Engineer: The binder covers an acidic surface of helices, loops and strands on a tellurite resistance TerB C-terminal domain-containing protein from Enterobacteriaceae.

The target sequence is: EEPDKRCIAPYSLSWEGGLDSAHSQLYRRLLEKEQWSRKEATELCSNWNLMLGGALEVINDWSYAVVDAPVLEDADDHIWVDLEIAKELEG

The starting antibody Fv is: VH: QVQLVQSGAEVKKPGASVKVSCKASGYTLTYSNMHWVRQAPGQGLEWMGTISLKYGNTNYAQKFQGRVSMTRDTSTSTVYMELSSLRYEDTAVYYCARRHWSYDVIDGKRVTTSDLYWGQGTLVTVSS VL: QSVLTQPASVSGSPGQSITISCTGTSSDVGRFAFISWYQQHPGKAPKLMIYEVSKLASGVSSRFSGSKSGNTASLTISGLQAEDEADYYCFSTARGAIWVFGGGTKLTVL

Predicted complex (target, then binder):
């Protein structure tokens, strides 16, 4: 179950590389609603020792690789979740 | 406002290679994919492939696999597309393009909107 | 491979309505939640008319509308005008950040 270097293997293998476990768990929680205050999202990230800015970047990098679109938006002191893009990410 | 500025027109002989550049101004390339699309005279839009600006990974249309190479230089915000073994039918305008996302509030709901932003195009003519 | 199929041409008279179809498969491309329609006049870059199946792009006349049924999206132009004569492309994406354009439809206004 442990990803190798996790790193996302360079997308040379496919654009469908997945999220590591910590970011995947955070993402599943973020899908529970369309809007999170920045404070709520920051606290949520701390459950997996993630910093909000970096976590948003990792999740959006994955989203761009899979569907060429960002699933998360940081605006107006909130983190917004685009549930239509999320549906596309699930296949 | 982000602009995509491409290198100038080129004339090449069959069998040669061409490398077209696309520089983004006012935008950090590290957060999105850059795509290349061509349009031969009188023909439709044809997607050639994409490059991840952050990681440099590529995905090429099968038709161009083996002849196309895309690279980027994040320090100059520039992407390159090289097409080798040129044929007469490769004569086309070559565009770099990317999706631009913004959000709006429609009927009290936040929605994501998107459009394609295009470079000005680079004419590549293959002739003897 | 992912394909969006459009008729090569359609025509109509001023004041009429016409519909351009765009048919994909249900596997990679038939998920048309993000299908868009682009208008291209000769010598110009494509202009967004409709995004996300049916949403009107900013500054575009409400004579343009979009819909989807099954694996077919449709662009409808009512009240045809001479300036609507152009090429029209549907556009979608597939997994792996692949872009898919339809083959294009030339609209002639007679």
């Amino acid at each position: 179950e442990e990803p190798d270097k996790r790193c996302i293997a360079p997308y040379s293998l496919s654009w469908e590389g997945g999220l590591d476990s910590a970011h995947s768990q955070l993402y599943r929680r973020l899908l529970e609603k369309e809007q999170w205050s920045r404070k709520e999202a920051t606290e949520l990230c701390s459950n997996w020792n993630l910093m909000l800015g970096g976590a948003l970047e990792v999740i959006n990098d994955w989203s761009y690789a899979v569907v060429d679109a960002p699933v998360l938006e940081d605006a107006d002191d909130h983190i917004w979740v685009d549930l239509e893009i999320a549906k596309e990410l699930e296949g | 406002q982000v602009q995509l500025v491409q290198s100038g027109a080129e004339v090449k002989k069959p069998g040669a290679s061409v490398k077209v550049s696309c520089k983004a101004s006012g935008y950090t390339l590290t957060y999105s994919n850059m795509h290349w699309v061509r349009q031969a005279p009188g023909q439709g839009l044809e997607w050639m492939g994409t490059i991840s600006l952050k990681y440099g990974n590529t995905n090429y249309a099968q038709k161009f696999q083996g002849r196309v190479s895309m690279t980027r230089d994040t320090s100059t915000s520039t992407v390159y597309m090289e097409l080798s073994s040129l044929r007469y039918e490769d004569t086309a305008v070559y565009y770099c393009a990317r999706r631009h996302w913004s959000y709006d509030v429609i009927d009290g709901k936040r929605v994501t909107t998107s459009d394609l932003y295009w470079g000005q195009g680079t004419l590549v003519t293959v002739s003897s | 491979q992912s394909v969006l199929t459009q008729p090569a041409s359609v025509s109509g008279s001023p004041g009429q309505s016409i519909t351009i179809s765009c048919t994909g498969t249900s596997s990679d491309v038939g998920r048309f939640a993000f299908i868009s329609w682009y208008q291209q006049h000769p010598g110009k870059a494509p202009k967004l008319m409709i995004y996300e199946v049916s949403k009107l792009a900013s500054g575009v006349s409400s004579r343009f509308s979009g819909s989807k049924s099954g694996n077919t999206a449709s662009l409808t132009i009512s009240g045809l005008q001479a300036e609507d004569e152009a090429d029209y492309y549907c556009f979608s994406t597939a997994r792996g950040a692949i872009w898919v354009f339809g083959g294009g439809t030339k609209l002639t206004v007679l």

Analyst: Every structure and effect here is a prediction, with no binding measurements behind it. Numbering runs sequentially along each chain. HC and LC mark the binder's heavy and light chains, and unlabelled contact partners belong to the target.

Engineer: HC T58, in CDR-H2, has no lasting target contact. What does T58->W do?

Analyst: It is predicted to be tolerated. The tryptophan rests against P3, P10 and Y11, and HC R110 pairs with E73, but HC Y55 loses Y11. These changes may cancel out, and the starting design remains the current lead.

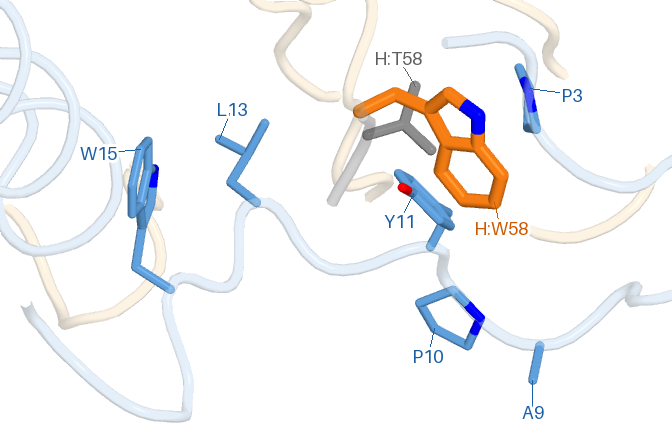
HC T58->W near target P3, P10 and Y11, with the old side chain gray, the new one orange and target residues blue. In every panel, a dashed line is a polar contact in that particular model; some don't hold up in repeat predictions, and the text doesn't count them.

Engineer: LC A97, in CDR-L3, lies against D68. What about A97->G?

Analyst: Predicted affinity decreases sharply, and no reliable complex emerges. Losing the methyl group may remove support for D68 or loosen the loop.

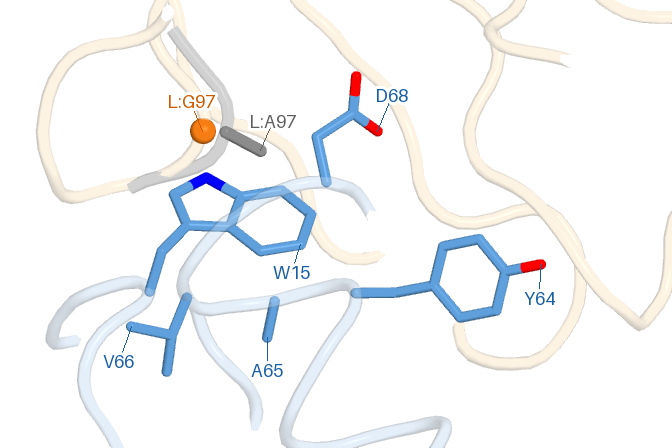
LC A97->G with target V66 and D68.

Engineer: HC Y55 touches Y11 and hydrogen-bonds to D61, while HC T112 in CDR-H3 grazes D82. Suppose we combine Y55->H and T112->P?

Analyst: Predicted affinity is about the same, so neither is kept. Histidine preserves the D61 hydrogen bond, perhaps the more useful contact, and proline still only brushes D82. HC R99 loses its contact with D68.

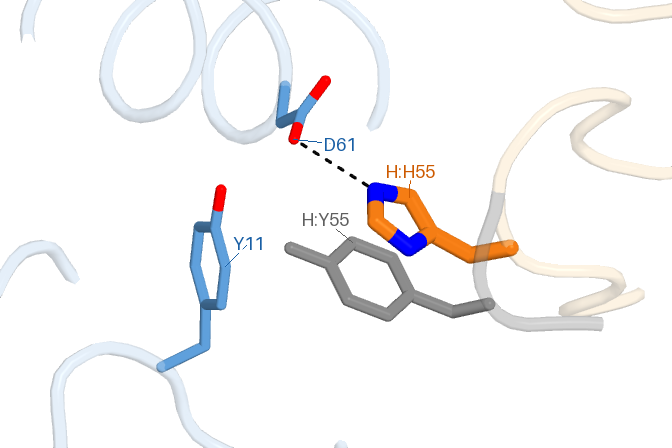
HC Y55->H beside target Y11 and D61.

Engineer: HC S52, in CDR-H2, holds no steady contact. How does S52->G fare?

Analyst: Predicted affinity increases, making this the current lead. Glycine makes no steady contact either, so the contacts don't explain the gain.

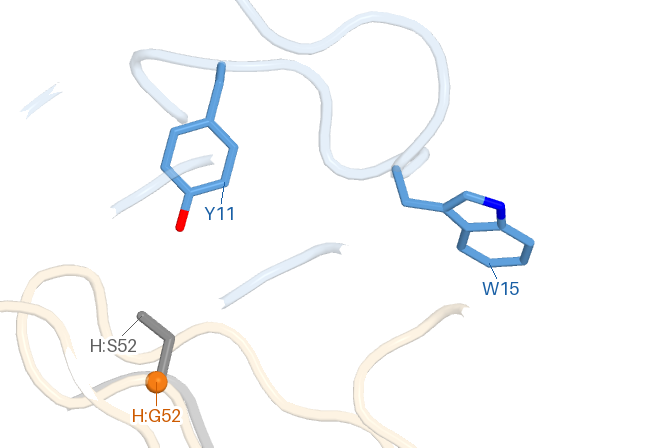
HC S52->G near target Y11 and W15.

Engineer: HC Y55 now lies against Y11 and D61, and HC Y103 in CDR-H3 against E73. What about Y55->R with Y103->L?

Analyst: The pair is predicted to be advantageous, and both join the current lead. Arginine forms a salt bridge with D61, which HC K54 gives up, and hydrogen-bonds to the W15 and E16 backbone. Leucine meets E73, A75 and W80, while HC T50 and N57 engage W15. A long cation plausibly suits this acidic spot, but this variant cannot apportion the credit.

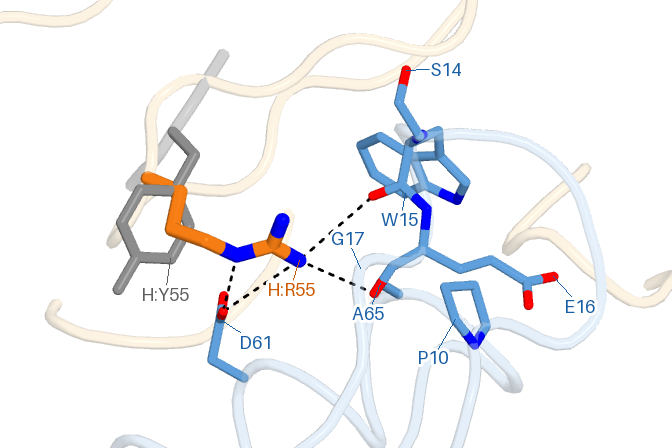
HC Y55->R among target W15, E16 and D61.

Engineer: HC S32, in CDR-H1, touches Y64. LC R95 touches Y11 and V66 and hydrogen-bonds to the E88 and L89 backbone. What follows from HC S32->T with LC R95->N?

Analyst: Predicted affinity is far lower, with no dependable binding arrangement. Asparagine may be too short for those backbone bonds, or threonine may crowd Y64. Either could be responsible.

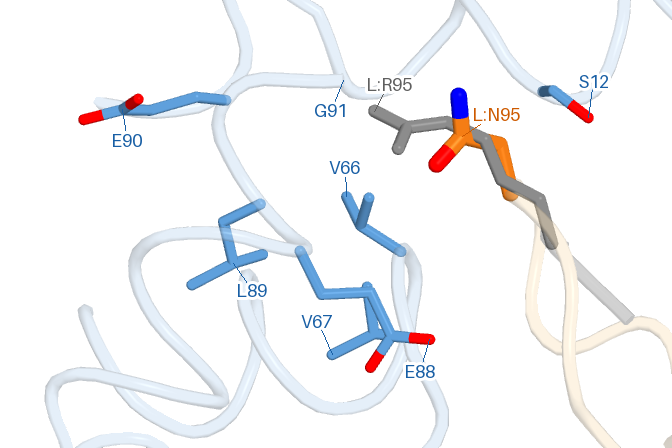
LC R95->N near target V66, E88 and L89.

Engineer: LC R31, in CDR-L1, makes a salt bridge with E88. And R31->N?

Analyst: That is predicted to be severely damaging, and the binder cannot be placed with confidence. A short, neutral amide presumably cannot replace the charge pairing.

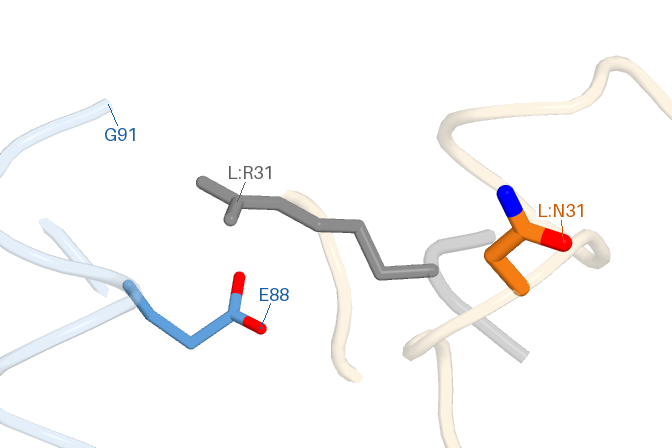
LC R31->N beside target E88 and G91.

Engineer: HC R55 holds D61 and the W15 and E16 backbone. What does R55->T give?

Analyst: Predicted affinity decreases. Threonine keeps no steady contact, HC N57 loses W15, and HC N33 no longer leans on Y64. HC K54 regains its D61 salt bridge, apparently without making up for arginine's reach.

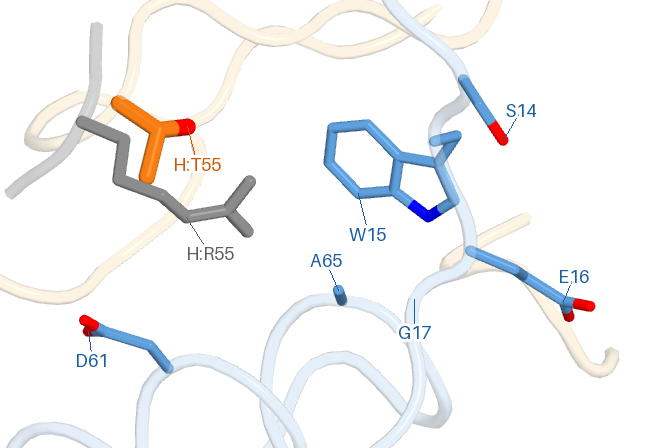
HC R55->T with target W15, E16 and D61.

Engineer: HC R99, in CDR-H3, sits against D68. How about R99->F?

Analyst: Predicted affinity is much lower, and the modelled complex is uncertain. A bulky, nonpolar ring is probably a poor neighbour for a carboxylate surrounded by hydrogen-bond donors.

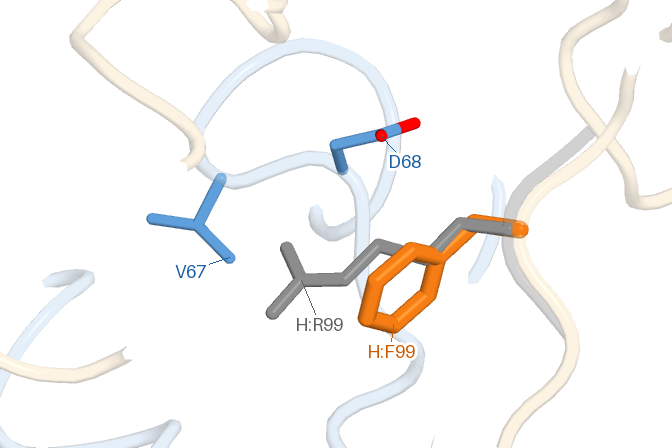
HC R99->F next to target V67 and D68.

Engineer: Take HC R55, with its D61 salt bridge and backbone bonds. What happens with R55->G?

Analyst: The replacement is predicted to be damaging. Glycine has no stable contact and the binder shifts: HC T50, N57 and N59 release W15, while LC R31 reaches the V67 backbone and LC R95 meets G91. Arginine seems to help anchor CDR-H2.

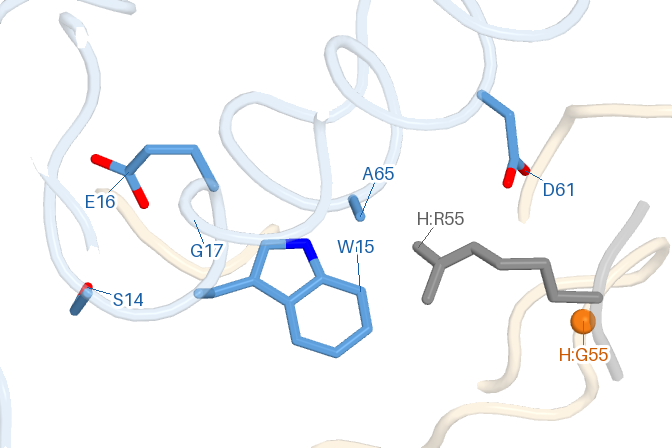
HC R55->G near target W15, E16 and D61.

Engineer: LC T93, in CDR-L3, only skims V67. What about T93->I?

Analyst: Predicted affinity decreases steeply, leaving no trustworthy model of the complex. So faint a contact doesn't explain that, though extra bulk or the lost hydroxyl might disturb the loop.

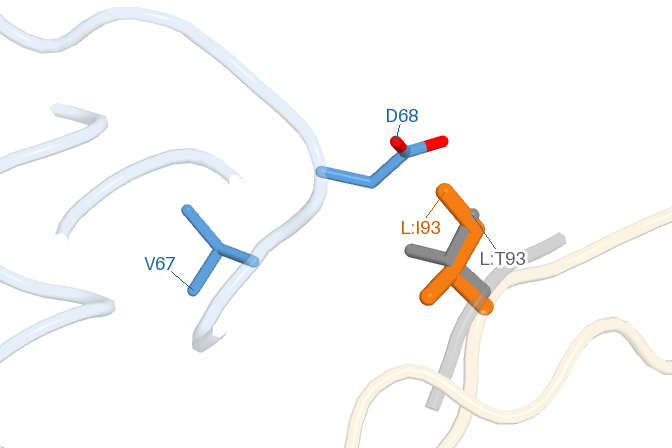
LC T93->I beside target V67 and D68.

Engineer: HC T112 has no persistent contact in the current lead. What does T112->R do?

Analyst: Predicted affinity is higher, and the variant becomes the current lead. Arginine forms salt bridges with E73 and D82 and a hydrogen bond to the P70 backbone, although HC L103 leaves W80. Its length and charge likely recruit acids that threonine could not engage.

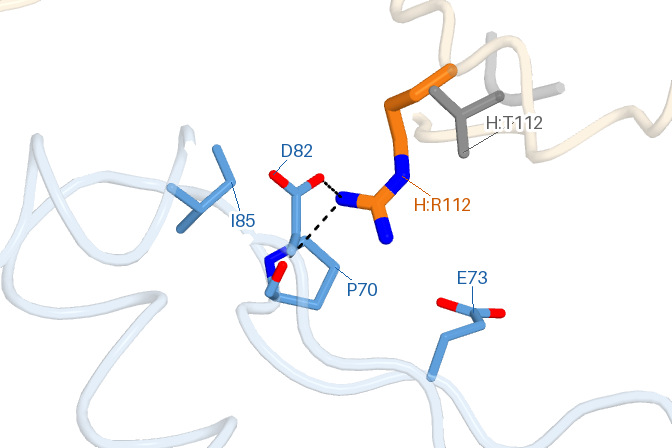
HC T112->R among target P70, E73 and D82.

Engineer: In this lead, HC R55 pairs with D61. How does R55->D compare?

Analyst: It is predicted to be strongly damaging. Aspartate finds no steady partner, HC Y31 loses N60, and HC N33 loses its packing against Y64. HC K54 bridges to D61, HC W101 meets I85 and HC L103 regains W80, but repulsion from D61 probably compounds the loss of arginine.

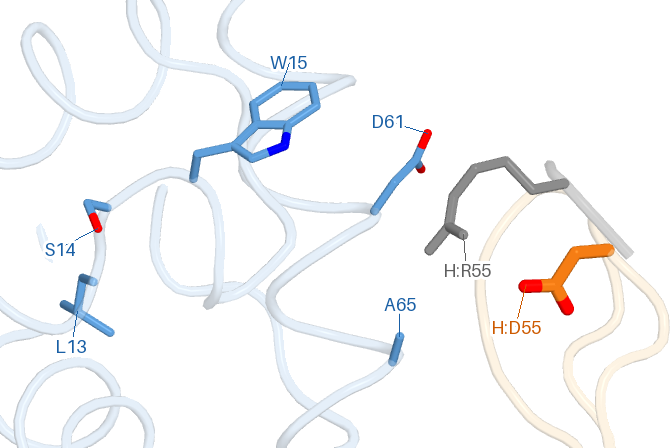
HC R55->D near target W15 and D61.

Engineer: HC R99 touches D68, and HC R112 engages P70, E73 and D82. What of R99->H with R112->M?

Analyst: Predicted affinity is far lower, and no convincing placement is found. Removing two positive charges facing acids is a likely cause, though their separate effects are unknown.

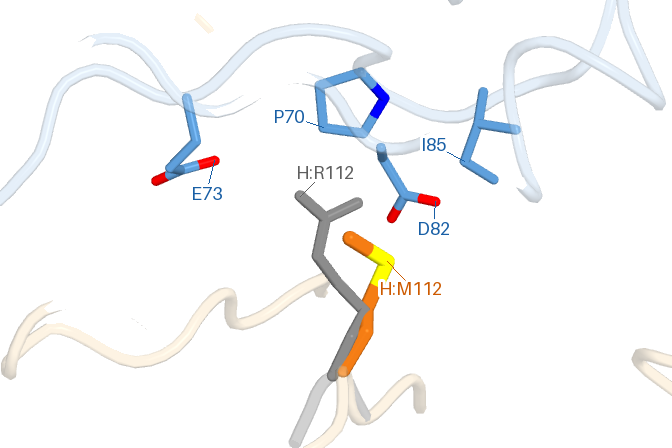
HC R112->M with target P70, E73 and D82.

Engineer: LC F34, in CDR-L1, rests on I85 and E88. And F34->Y?

Analyst: Predicted affinity is essentially unchanged, so phenylalanine stays. Tyrosine keeps E88 but not I85, and its hydroxyl appears to add nothing useful.

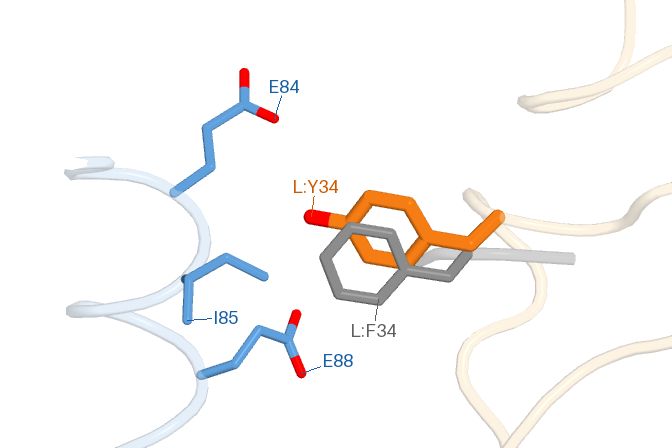
LC F34->Y beside target I85 and E88.

Engineer: HC V105, in CDR-H3, makes no regular contact. What about V105->Y?

Analyst: It is predicted to be tolerated but is not retained. Tyrosine also stays clear of the target, which probably explains the indifference.

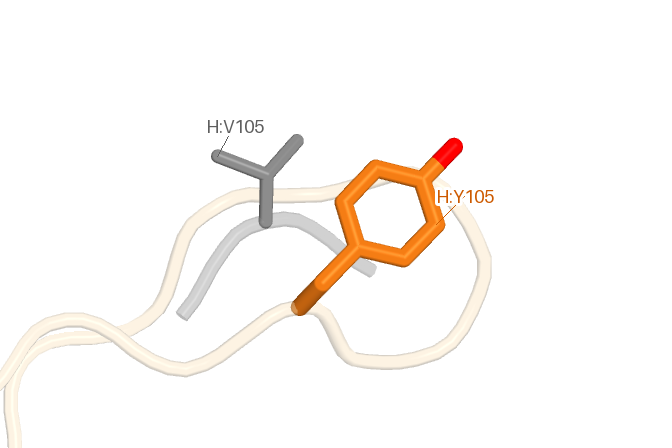
HC V105->Y, with no target residue close enough to draw.

Engineer: HC S32 lies against Y64. How does S32->G do?

Analyst: Predicted affinity holds steady, and the current lead stands. Glycine only brushes Y64, while LC R95 gains a salt bridge with E16. Serine's contact seems dispensable, or its loss is offset.

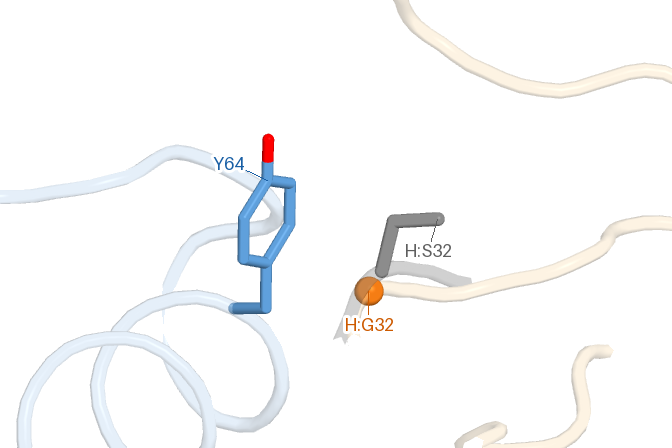
HC S32->G beside target Y64.

Engineer: HC R55 has its salt bridge with D61. What does R55->N bring?

Analyst: Predicted affinity is lower. Asparagine makes no lasting contact, and although HC K54 picks up D61, HC Y31 slips off N60 and HC N33 stops packing against Y64. Polarity without reach or charge seems insufficient.

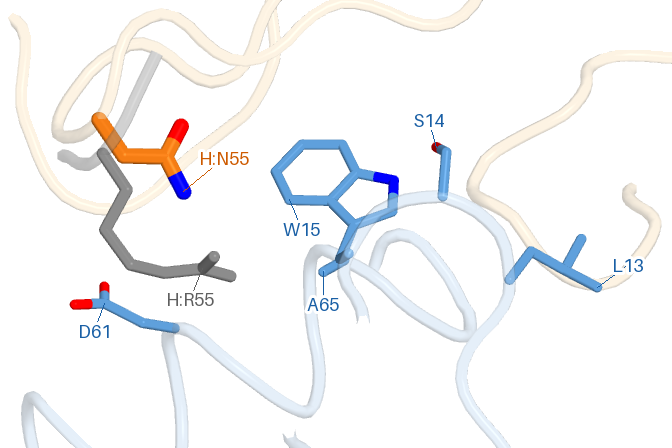
HC R55->N near target W15 and D61.

Engineer: Which design is best overall?

Analyst: The one carrying HC S52->G, Y55->R, Y103->L and T112->R. Its predicted affinity is far higher than the starting design's, and its interface is modelled with confidence.

Its sequence is: VH: QVQLVQSGAEVKKPGASVKVSCKASGYTLTYSNMHWVRQAPGQGLEWMGTIGLKRGNTNYAQKFQGRVSMTRDTSTSTVYMELSSLRYEDTAVYYCARRHWSLDVIDGKRVRTSDLYWGQGTLVTVSS VL: QSVLTQPASVSGSPGQSITISCTGTSSDVGRFAFISWYQQHPGKAPKLMIYEVSKLASGVSSRFSGSKSGNTASLTISGLQAEDEADYYCFSTARGAIWVFGGGTKLTVL

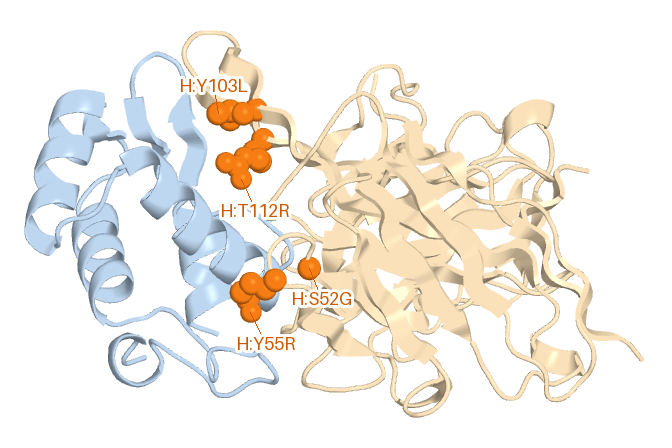
The whole final complex, with the target pale blue, the binder pale orange and side chains that differ from the start as orange spheres.

Engineer: What does this target want from a binder?

Analyst: The predictions favor long, positive side chains facing its acids: HC K54 at E57, HC R55 at D61, and HC R112 between E73 and D82. They also favor keeping LC R31, although its E88 salt bridge is absent from the final model.

At the centre, target D68 takes hydrogen bonds from HC N33, HC H35 and LC W99, with HC R99 and LC A97 alongside. Aromatic HC Y31 and W101 cover Y64, and LC G96 and R95 bond to the backbone of V66 and of E88 and L89, respectively. Glycine is favored at HC 52, for reasons the contacts don't reveal.

The predictions argue against short or acidic residues at HC 55, phenylalanine at HC 99, and disturbing CDR-L3 with isoleucine at LC 93 or glycine at LC 97. Extra aromatic bulk at HC 58 or HC 105 brings no predicted gain.